The target is aminopyrimidine aminohydrolase from Clostridium.

Target sequence: MSFVKTLVDNSMDIWEAYLKHPFIIELQQGTLDIEKFKHYIVQDSIYLKEYARVYALGMYKSKTLKEIQNFYSILSFVNADETSTRLKYLKEWNITQEDIEVAEVKKENKEYIDFMMKIAEECEVPEILMATLPCMFSYCYIGKELKKNTPNIESTKYWDFIRDYASDSYVQSCIEWGTYAEGLCKDFDEEKKAKLMEIFRQASICEMNFWDMSYNL

Starting binder: GFEEEAREVLRKFEELLRRLRERGDDDDDDEVEELFEEAKQALEEFLEALEQAQEEDSDGDPDDEPLTPEEQRFLRAAVILYLLIYDVYQRKRR

Structure prediction before any mutation:
């Protein structure tokens, strides 16, 4: 069994619970209150600015061109304002970058940001990956499960958002990051692997708290 | 070579940081966005220079070889300057 598969299996109880969260259920059904979705997008935009900083610190700590290119790919993606879908929503709602900059950073968002940033500052590439990959991988999991389990999801209100995370290109990115993480981590001793698994699981818990925050204006 | 190209990119970063810091709070937001776009392009130029250096000096698969000490020093400087620009950009875009 690969180390990456073990990481995911060890967090799957949390990830399965994402699918039962009222934010995710209502997103799937197209019934999520637009004000909650706006709240989520604003908080996520704040989060992603700090996520970019974490990936830049990953570049700083990289020792091979391949590591640099991997971290740059996420930094480049976030610097392009995530996706055209996110930019489209913000323009449609007349939410400016200034609005995002002055928005209150909610407690659960700050806790997630601080968790990732502390690891990026104090640890090395393996720990940075464990702190950041659950966000990427769990969105792929959610997107795929919602598409699989929701007849006519393409007709629902929030499909344009969900579609990006169920796409073949997003799945391929997750596979590539998983392959990289496996090669980097598979030969560590059991004590190191246990610490990495703990970081990965804690990031998954932070993600659950982010869904709670998103739902509770 | 790599050293010359890397120094040119670092000089560009330093100039962009200076220009960002000198902008007043009441200046047009479009110029702040353009300066940050230039910083992102400068980072790509640095990565291209590094890729070329790895291809020219590599005895094996360039993607898997450790950076030379010189390459590592320039990478760290580039990332530090980029992060400083990013921090000023975030404050100025408000």
């Amino acid at each position: 069994m690969s180390f990456v598969k073990t990481l995911v299996d060890n967090s799957m109880d949390i990830w399965e619970a994402y699918l039962k969260h009222p934010f995710i259920i209502e997103l799937q059904q197209g019934t999520l209150d637009i004000e909650k979705f706006k709240h989520y997008i604003v908080q996520d935009s704040i989060y992603l600015k700090e996520y970019a900083r974490v990936y830049a610190l990953g570049m700083y700590k990289s020792k091979t061109l391949k590591e640099i290119q991997n971290f740059y790919s996420i930094l480049s993606f976030v610097n392009a304002d995530e996706t055209s879908t996110r930019l489209k929503y913000l323009k449609e709602w007349n939410i400016t970058q200034e609005d995002i900059e002055v928005a209150e950073v909610k407690k659960e968002n700050k806790e997630y940001i601080d968790f990732m940033m502390k690891i990026a500052e104090e640890c090395e590439v393996p720990e940075i990956l464990m702190a950041t990959l659950p966000c990427m991988f769990s969105y792929c999991y959610i997107g795929k499960e919602l598409k699989k389990n929701t007849p006519n999801i393409e007709s629902t209100k929030y499909w344009d958002f969900i579609r990006d995370y169920a796409s073949d290109s997003y799945v391929q990115s997750c596979i590539e990051w998983g392959t990289y993480a496996e090669g980097l981590c598979k030969d560590f001793d059991e004590e190191k692997k246990a610490k990495l698994m703990e970081i990965f699981r804690q990031a998954s818990i932070c993600e659950m708290n982010f869904w709670d925050m998103s739902y509770n204006l | 070579g790599f050293e010359e190209e890397a120094r040119e990119v670092l000089r560009k970063f330093e100039e962009l940081l200076r220009r960002l810091r000198e902008r007043g709070d009441d200046d047009d937001d479009d110029e702040v966005e353009e300066l940050f776009e230039e910083a992102k392009q400068a980072l790509e130029e640095f990565l291209e220079a590094l890729e070329q250096a790895q291809e020219e000096d590599s005895d094996g698969d360039p993607d898997d070889e450790p950076l030379t000490p010189e390459e590592q020093r320039f990478l760290r400087a580039a990332v530090i300057l980029y992060l400083l620009i990013y921090d000023v950009y975030q404050r100025k875009r408000r």

Every structure here, and every gain, loss or tie in binding, is a computed estimate rather than a measurement.

## Candidate 1

Suppose someone swapped in R76->Y, where the binder's third helix rests against target Y60. Would that be an upgrade for binding?

No, it is a large predicted downgrade, and no reliable complex emerges. A rigid, uncharged ring may be a poor substitute for arginine's flexible, positive side chain. The starting binder remains the incumbent.

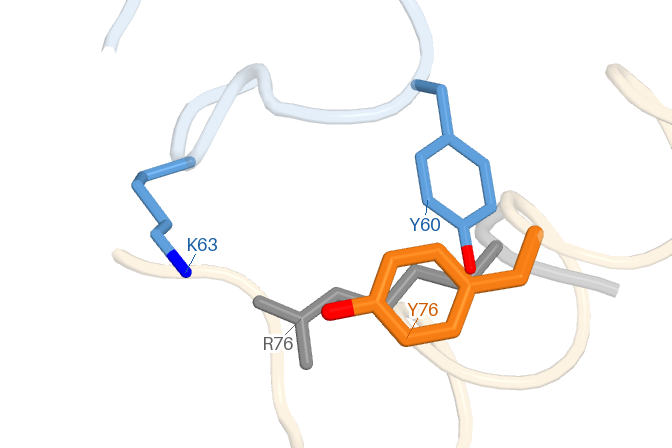
R76->Y near target Y60 and K63, with the old side chain gray, the new one orange and target residues blue. These views use one predicted model apiece and draw its polar contacts as dashes; the discussion ignores those that don't recur across predictions.

## Candidate 2

The binder's loop residue L67 touches target K63, T64 and I68 and makes a backbone hydrogen bond with K63, while third-helix R93 meets target Q97 and E101. Could L67->M + R93->T give a tighter hold?

No, the predicted hold is far looser, with no trustworthy placement. Threonine may be too short to reach arginine's partners, but either mutation could be responsible.

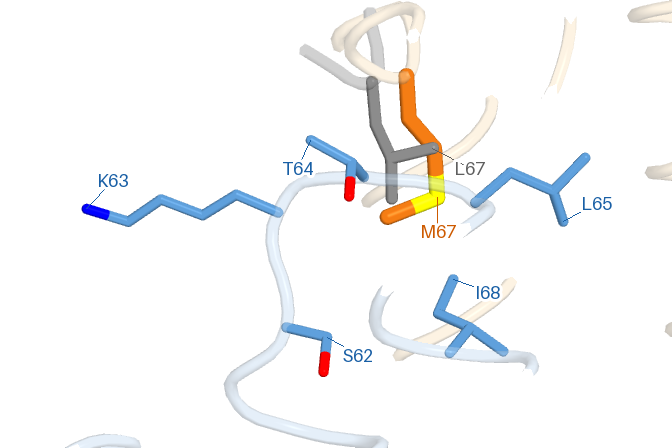
L67->M beside target K63, T64 and I68.

## Candidate 3

In the binder's second helix, F36 grazes target N79, and E44 lies against target Y72 and hydrogen-bonds to it. What does F36->L + E44->V do to binding?

It severely impairs predicted binding, leaving the arrangement uncertain. Valine's side chain cannot form that hydrogen bond, and shrinking F36 might also disturb the binder's own packing.

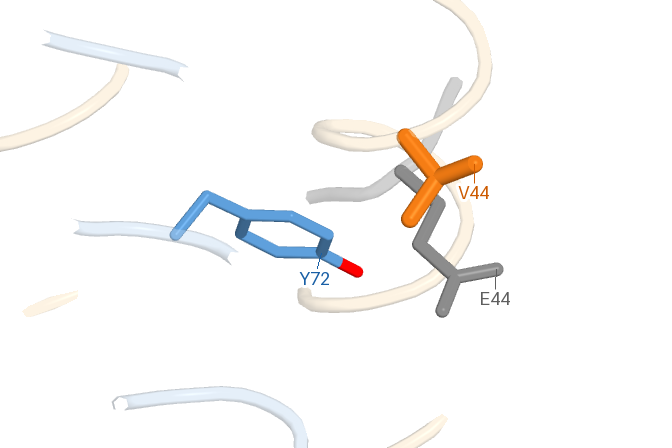
E44->V beside target Y72.

## Candidate 4

Second-helix E51 touches target L65 and hydrogen-bonds to target Q69, while binder R93 reaches target Q97 and E101. Can you help me understand how E51->I + R93->W affects recognition?

Predicted recognition suffers badly, and no dependable complex forms. Both mutations put hydrophobic groups beside polar partners, a plausible mismatch, though their effects cannot be separated.

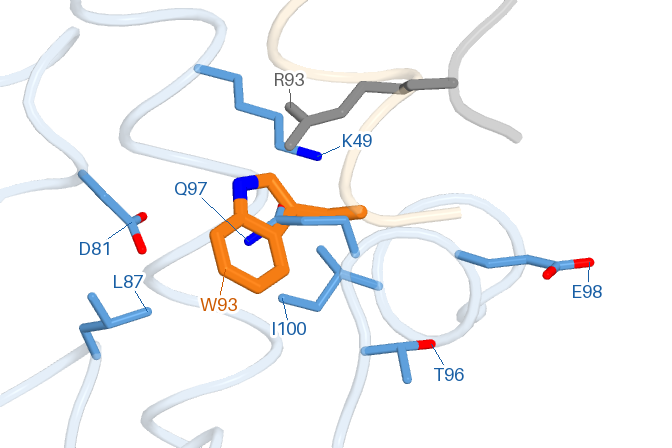
R93->W overlaid on the earlier design's pose, near target Q97 and E98.

## Candidate 5

Suppose someone tried F36->L + I80->Y, changing the binder's light touch on target N79 and a third-helix contact with target Y60. Would that be an upgrade?

No, the prediction is a steep downgrade without a credible pose. Tyrosine may crowd target Y60, but F36->L is also suspect, being shared with candidate 3.

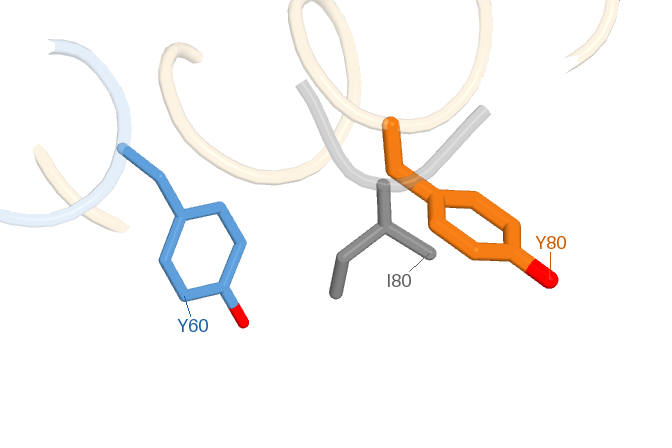
I80->Y beside target Y60.

## Candidate 6

The binder's loop residue D63 forms a backbone hydrogen bond with target K66, and its third-helix L75 sits against target I68. Could D63->N + L75->F tighten the hold?

No, the predicted hold stays similar, so the incumbent stands. N63 keeps the backbone bond, touches target L65 and K66, and hydrogen-bonds to target Q69, while F75 adds target M59. Binder L67 and V79 lose packing on target K63 and A56, respectively, perhaps offsetting the gains.

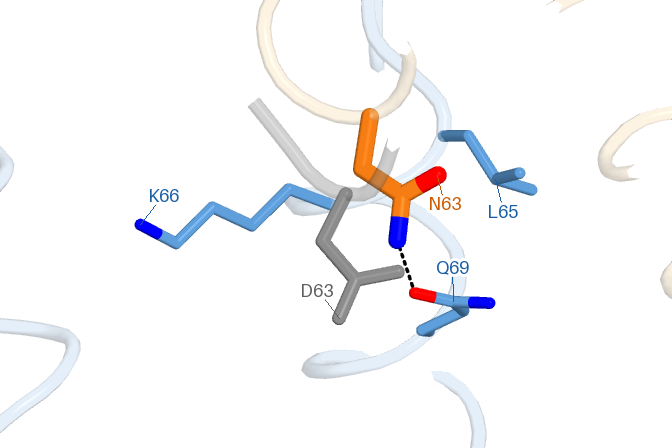
D63->N beside target L65, K66 and Q69.

## Candidate 7

In the binder's loop, E65 only brushes target K63, T64 and L65, whereas L67 nestles against target K63, T64 and I68. What does E65->V + L67->M do to binding?

It impairs predicted binding. V65 remains peripheral, and M67 keeps the backbone bond to target K63 but loses target T64, although binder L47 gains target I68. Leucine's branched shape may fit better, but the lost glutamate could also matter.

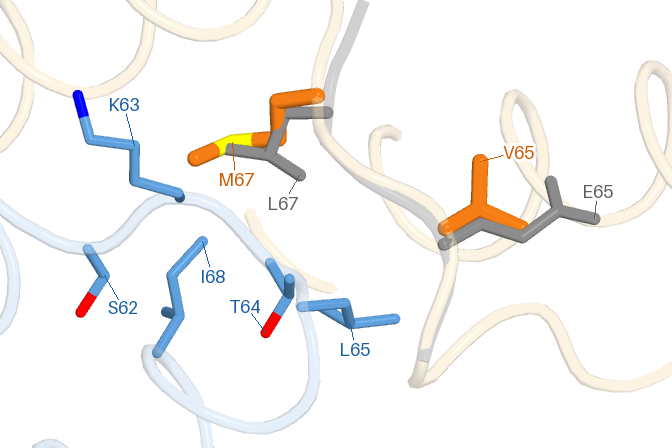
E65->V + L67->M near target K63, T64, L65 and I68.

## Candidate 8

Binder D63 meets target K66 through the backbone alone. How does D63->Y affect recognition?

Predicted recognition improves, and this becomes the incumbent. Y63 preserves the backbone bond and lies against target L65 and Q69. Its broad ring probably covers surface that the short, charged aspartate leaves exposed.

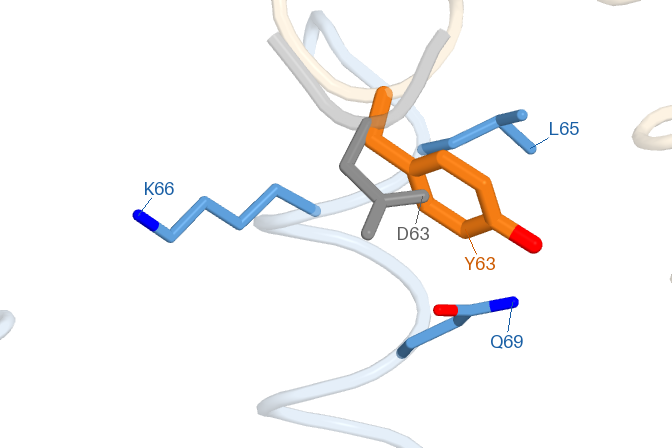
D63->Y beside target L65, K66 and Q69.

## Candidate 9

The binder's loop residue P62 skims target L65, and its R76 touches target Y60 near the similarly charged target K63. Would swapping in P62->S + R76->E be an upgrade?

No, it is a major predicted downgrade. S62 has no consistent contact, E76 still touches target Y60, and binder Y63 gains contacts with target L65 and K66. These contacts do not explain the drop. Losing proline may loosen the loop, or position 76 may prefer a positive charge despite its neighbour.

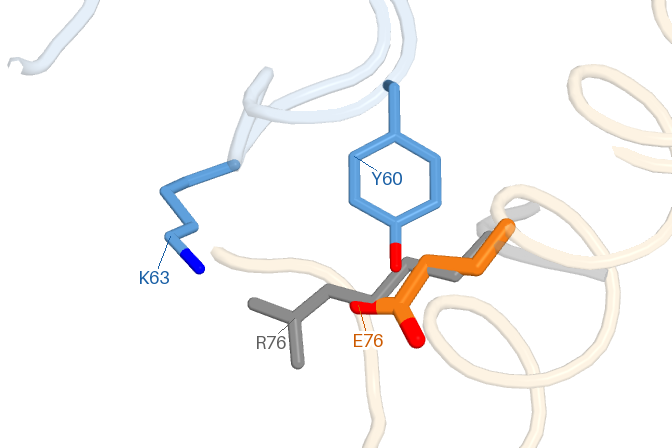
R76->E near target Y60 and K63.

## Candidate 10

In the incumbent, L67 lies against target K63 and I68, and R93 against target Q97. Could L67->Y + R93->P give a tighter hold?

No, the modelled hold is much looser and the placement unreliable. Tyrosine may overfill leucine's space, and proline could disrupt the end of the binder's helix.

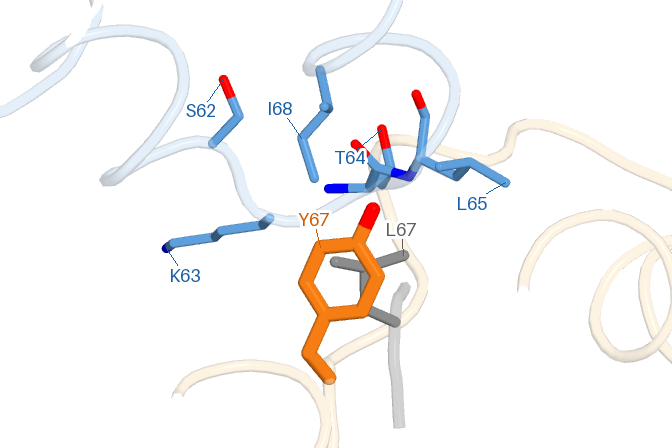
L67->Y beside target K63, T64 and I68.

## Candidate 11

Binder Y63 covers target L65 and Q69, and binder R76 rests on target Y60. What does Y63->E + R76->L do to binding?

It greatly impairs predicted binding, with no convincing complex. The pair removes both the helpful ring and the positive charge at 76, and either loss may contribute.

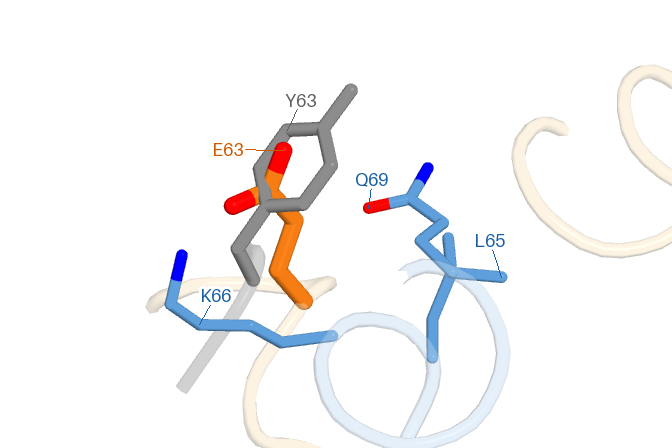
Y63->E beside target L65, K66 and Q69.

## Candidate 12

Binder L75 touches target I68. Can you explain the effect of L75->W on recognition?

Predicted recognition looks essentially the same, and the incumbent stays. W75 keeps target I68, adds target M59 and hydrogen-bonds to its backbone. However, binder L47 loses target M59, and binder L67 loses packing on target K63 and I68. The large ring seems to displace its neighbours' contacts.

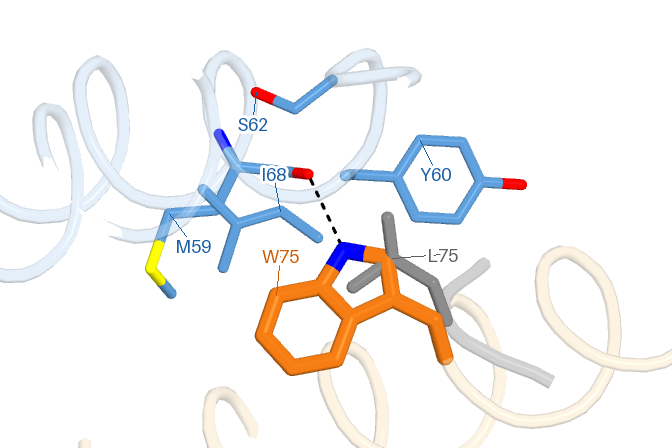
L75->W beside target M59 and I68.

## Candidate 13

Suppose someone introduced L47->M + R76->L, where the binder's second helix meets target M59 and Y72 and its third meets target Y60. Would binding get an upgrade?

No, a large downgrade is predicted, and the pose is unresolved. Methionine is a mild change, so suspicion falls on R76->L, shared with candidate 11, though it is never tested alone.

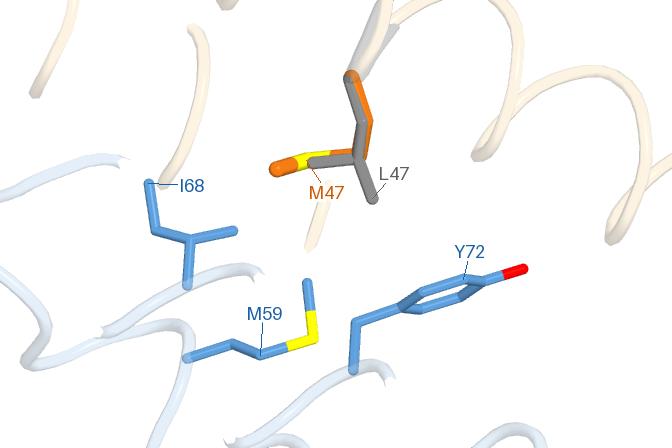
L47->M overlaid on the earlier design's pose, near target M59, I68 and Y72.

## Candidate 14

Binder L67 touches target K63 and I68, while third-helix L83 lies across target R53, A56 and L57. Could L67->F + L83->Q tighten the hold?

No, the predicted hold is far looser, with no reliable arrangement. Phenylalanine may crowd the loop, and polar glutamine probably suits the largely nonpolar patch less well than leucine.

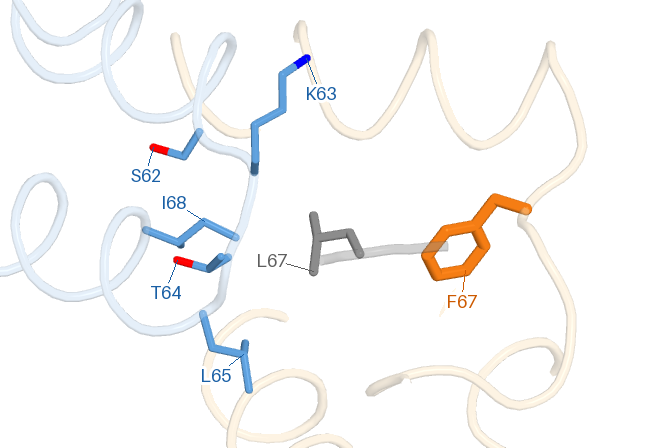
L67->F overlaid on the earlier design's pose, near target K63, T64 and I68.

## Candidate 15

Binder E44 hydrogen-bonds to target Y72 and lies against it, and binder L75 contacts target I68. What does E44->K + L75->F do to binding?

It impairs predicted binding. K44 loses the bond and scarcely reaches target Y72. F75 adds target M59, but binder L47, L67 and V79 shed contacts. Since F75 also appears in a neutral candidate, losing E44 is the likelier cause.

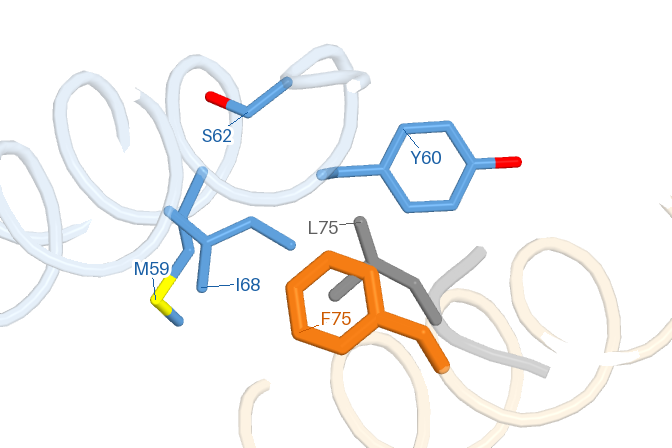
L75->F beside target M59 and I68.

## Candidate 16

Binder R76 touches target Y60 near target K63, and third-helix Q90 touches and hydrogen-bonds to target K49. How does R76->K + Q90->H affect recognition?

Predicted recognition improves, giving a new incumbent that also retains Y63. K76 keeps the positive charge and the target Y60 contact, without the close approach to target K63. H90 still touches target K49 but hydrogen-bonds to target E101 instead, and binder R93 regains contact with that glutamate. Either mutation, or both, may supply the benefit.

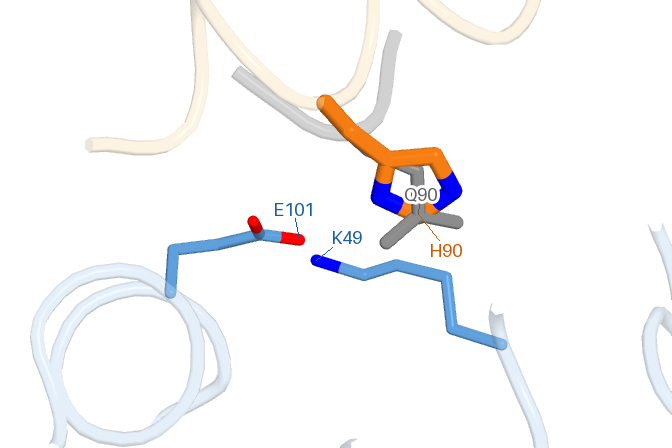
Q90->H beside target K49 and E101.

## Candidate 17

Suppose someone swapped in L75->V + I80->T, at the binder's contacts with target I68 and Y60, respectively. Would that be an upgrade?

Yes, it is a predicted upgrade and becomes the incumbent. V75 keeps target I68, T80 only grazes target Y60, and binder L67 shifts from target I68 to T64. Smaller side chains may let the surfaces settle together, but the contacts offer no clear explanation, and neither mutation can be credited alone.

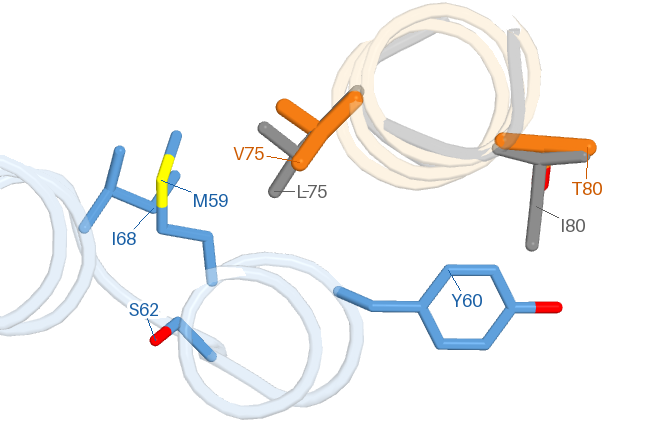
L75->V + I80->T near target M59, Y60 and I68.

## Candidate 18

E48, in the binder's second helix, makes no lasting contact with the target. Could E48->A give a tighter hold?

No, the predicted hold stays similar, and the mutation is not kept. A48 also stays clear of the target, which probably explains the indifference.

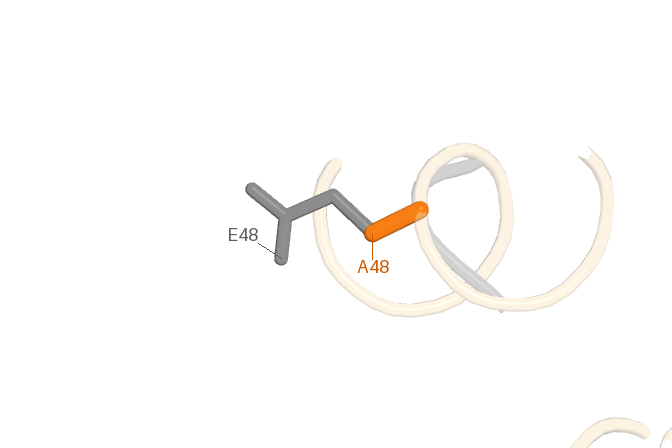
E48->A, with no target residue close enough to draw.

## What does this target want from a binder?

The best design is candidate 17, carrying D63->Y + L75->V + R76->K + I80->T + Q90->H. It is predicted to bind far better than the start, with a confidently modelled interface.

Final binder: GFEEEAREVLRKFEELLRRLRERGDDDDDDEVEELFEEAKQALEEFLEALEQAQEEDSDGDPYDEPLTPEEQRFVKAAVTLYLLIYDVYHRKRR

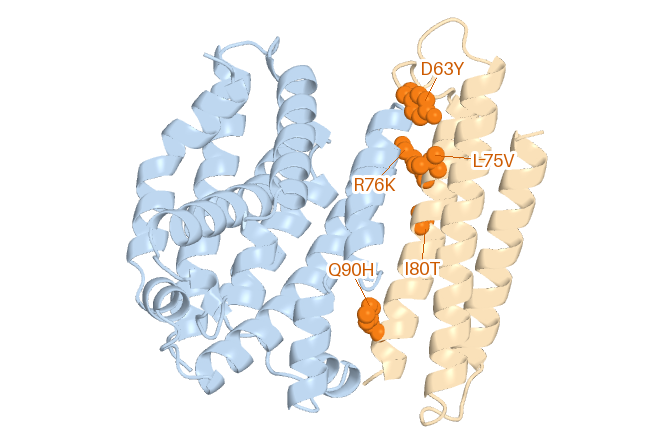
The final complex, with the target pale blue, the binder pale orange and side chains that differ from the start as orange spheres.

The predictions favor a nonpolar core with polar contacts around it. Binder L43, L47 and L50 cover target Y72, M59 and L65, while binder V79 and L83 lie across target A56 and its neighbours. In the binder's loop, they favor tyrosine at 63, the only gain traced to a single mutation, and leucine at 67, both making backbone hydrogen bonds to the target.

Among the binder's polar contacts, E44 bonds to target Y72, Y82 to target N79, Y86 to the backbone of target K49, and H90 to target E101. Binder D87 and R93 form salt bridges with target R53 and E98, respectively. The predictions also favor a positive side chain at binder position 76 and, as a pair, small residues at 75 and 80.

Larger rings at 75 bring no predicted gain, and tyrosine at 76 is strongly disfavored. Every candidate that removes the positive charge at 76 or replaces F36, E44, L67 or R93 is predicted to bind worse, so these changes are best avoided, although most of that evidence comes from paired mutations.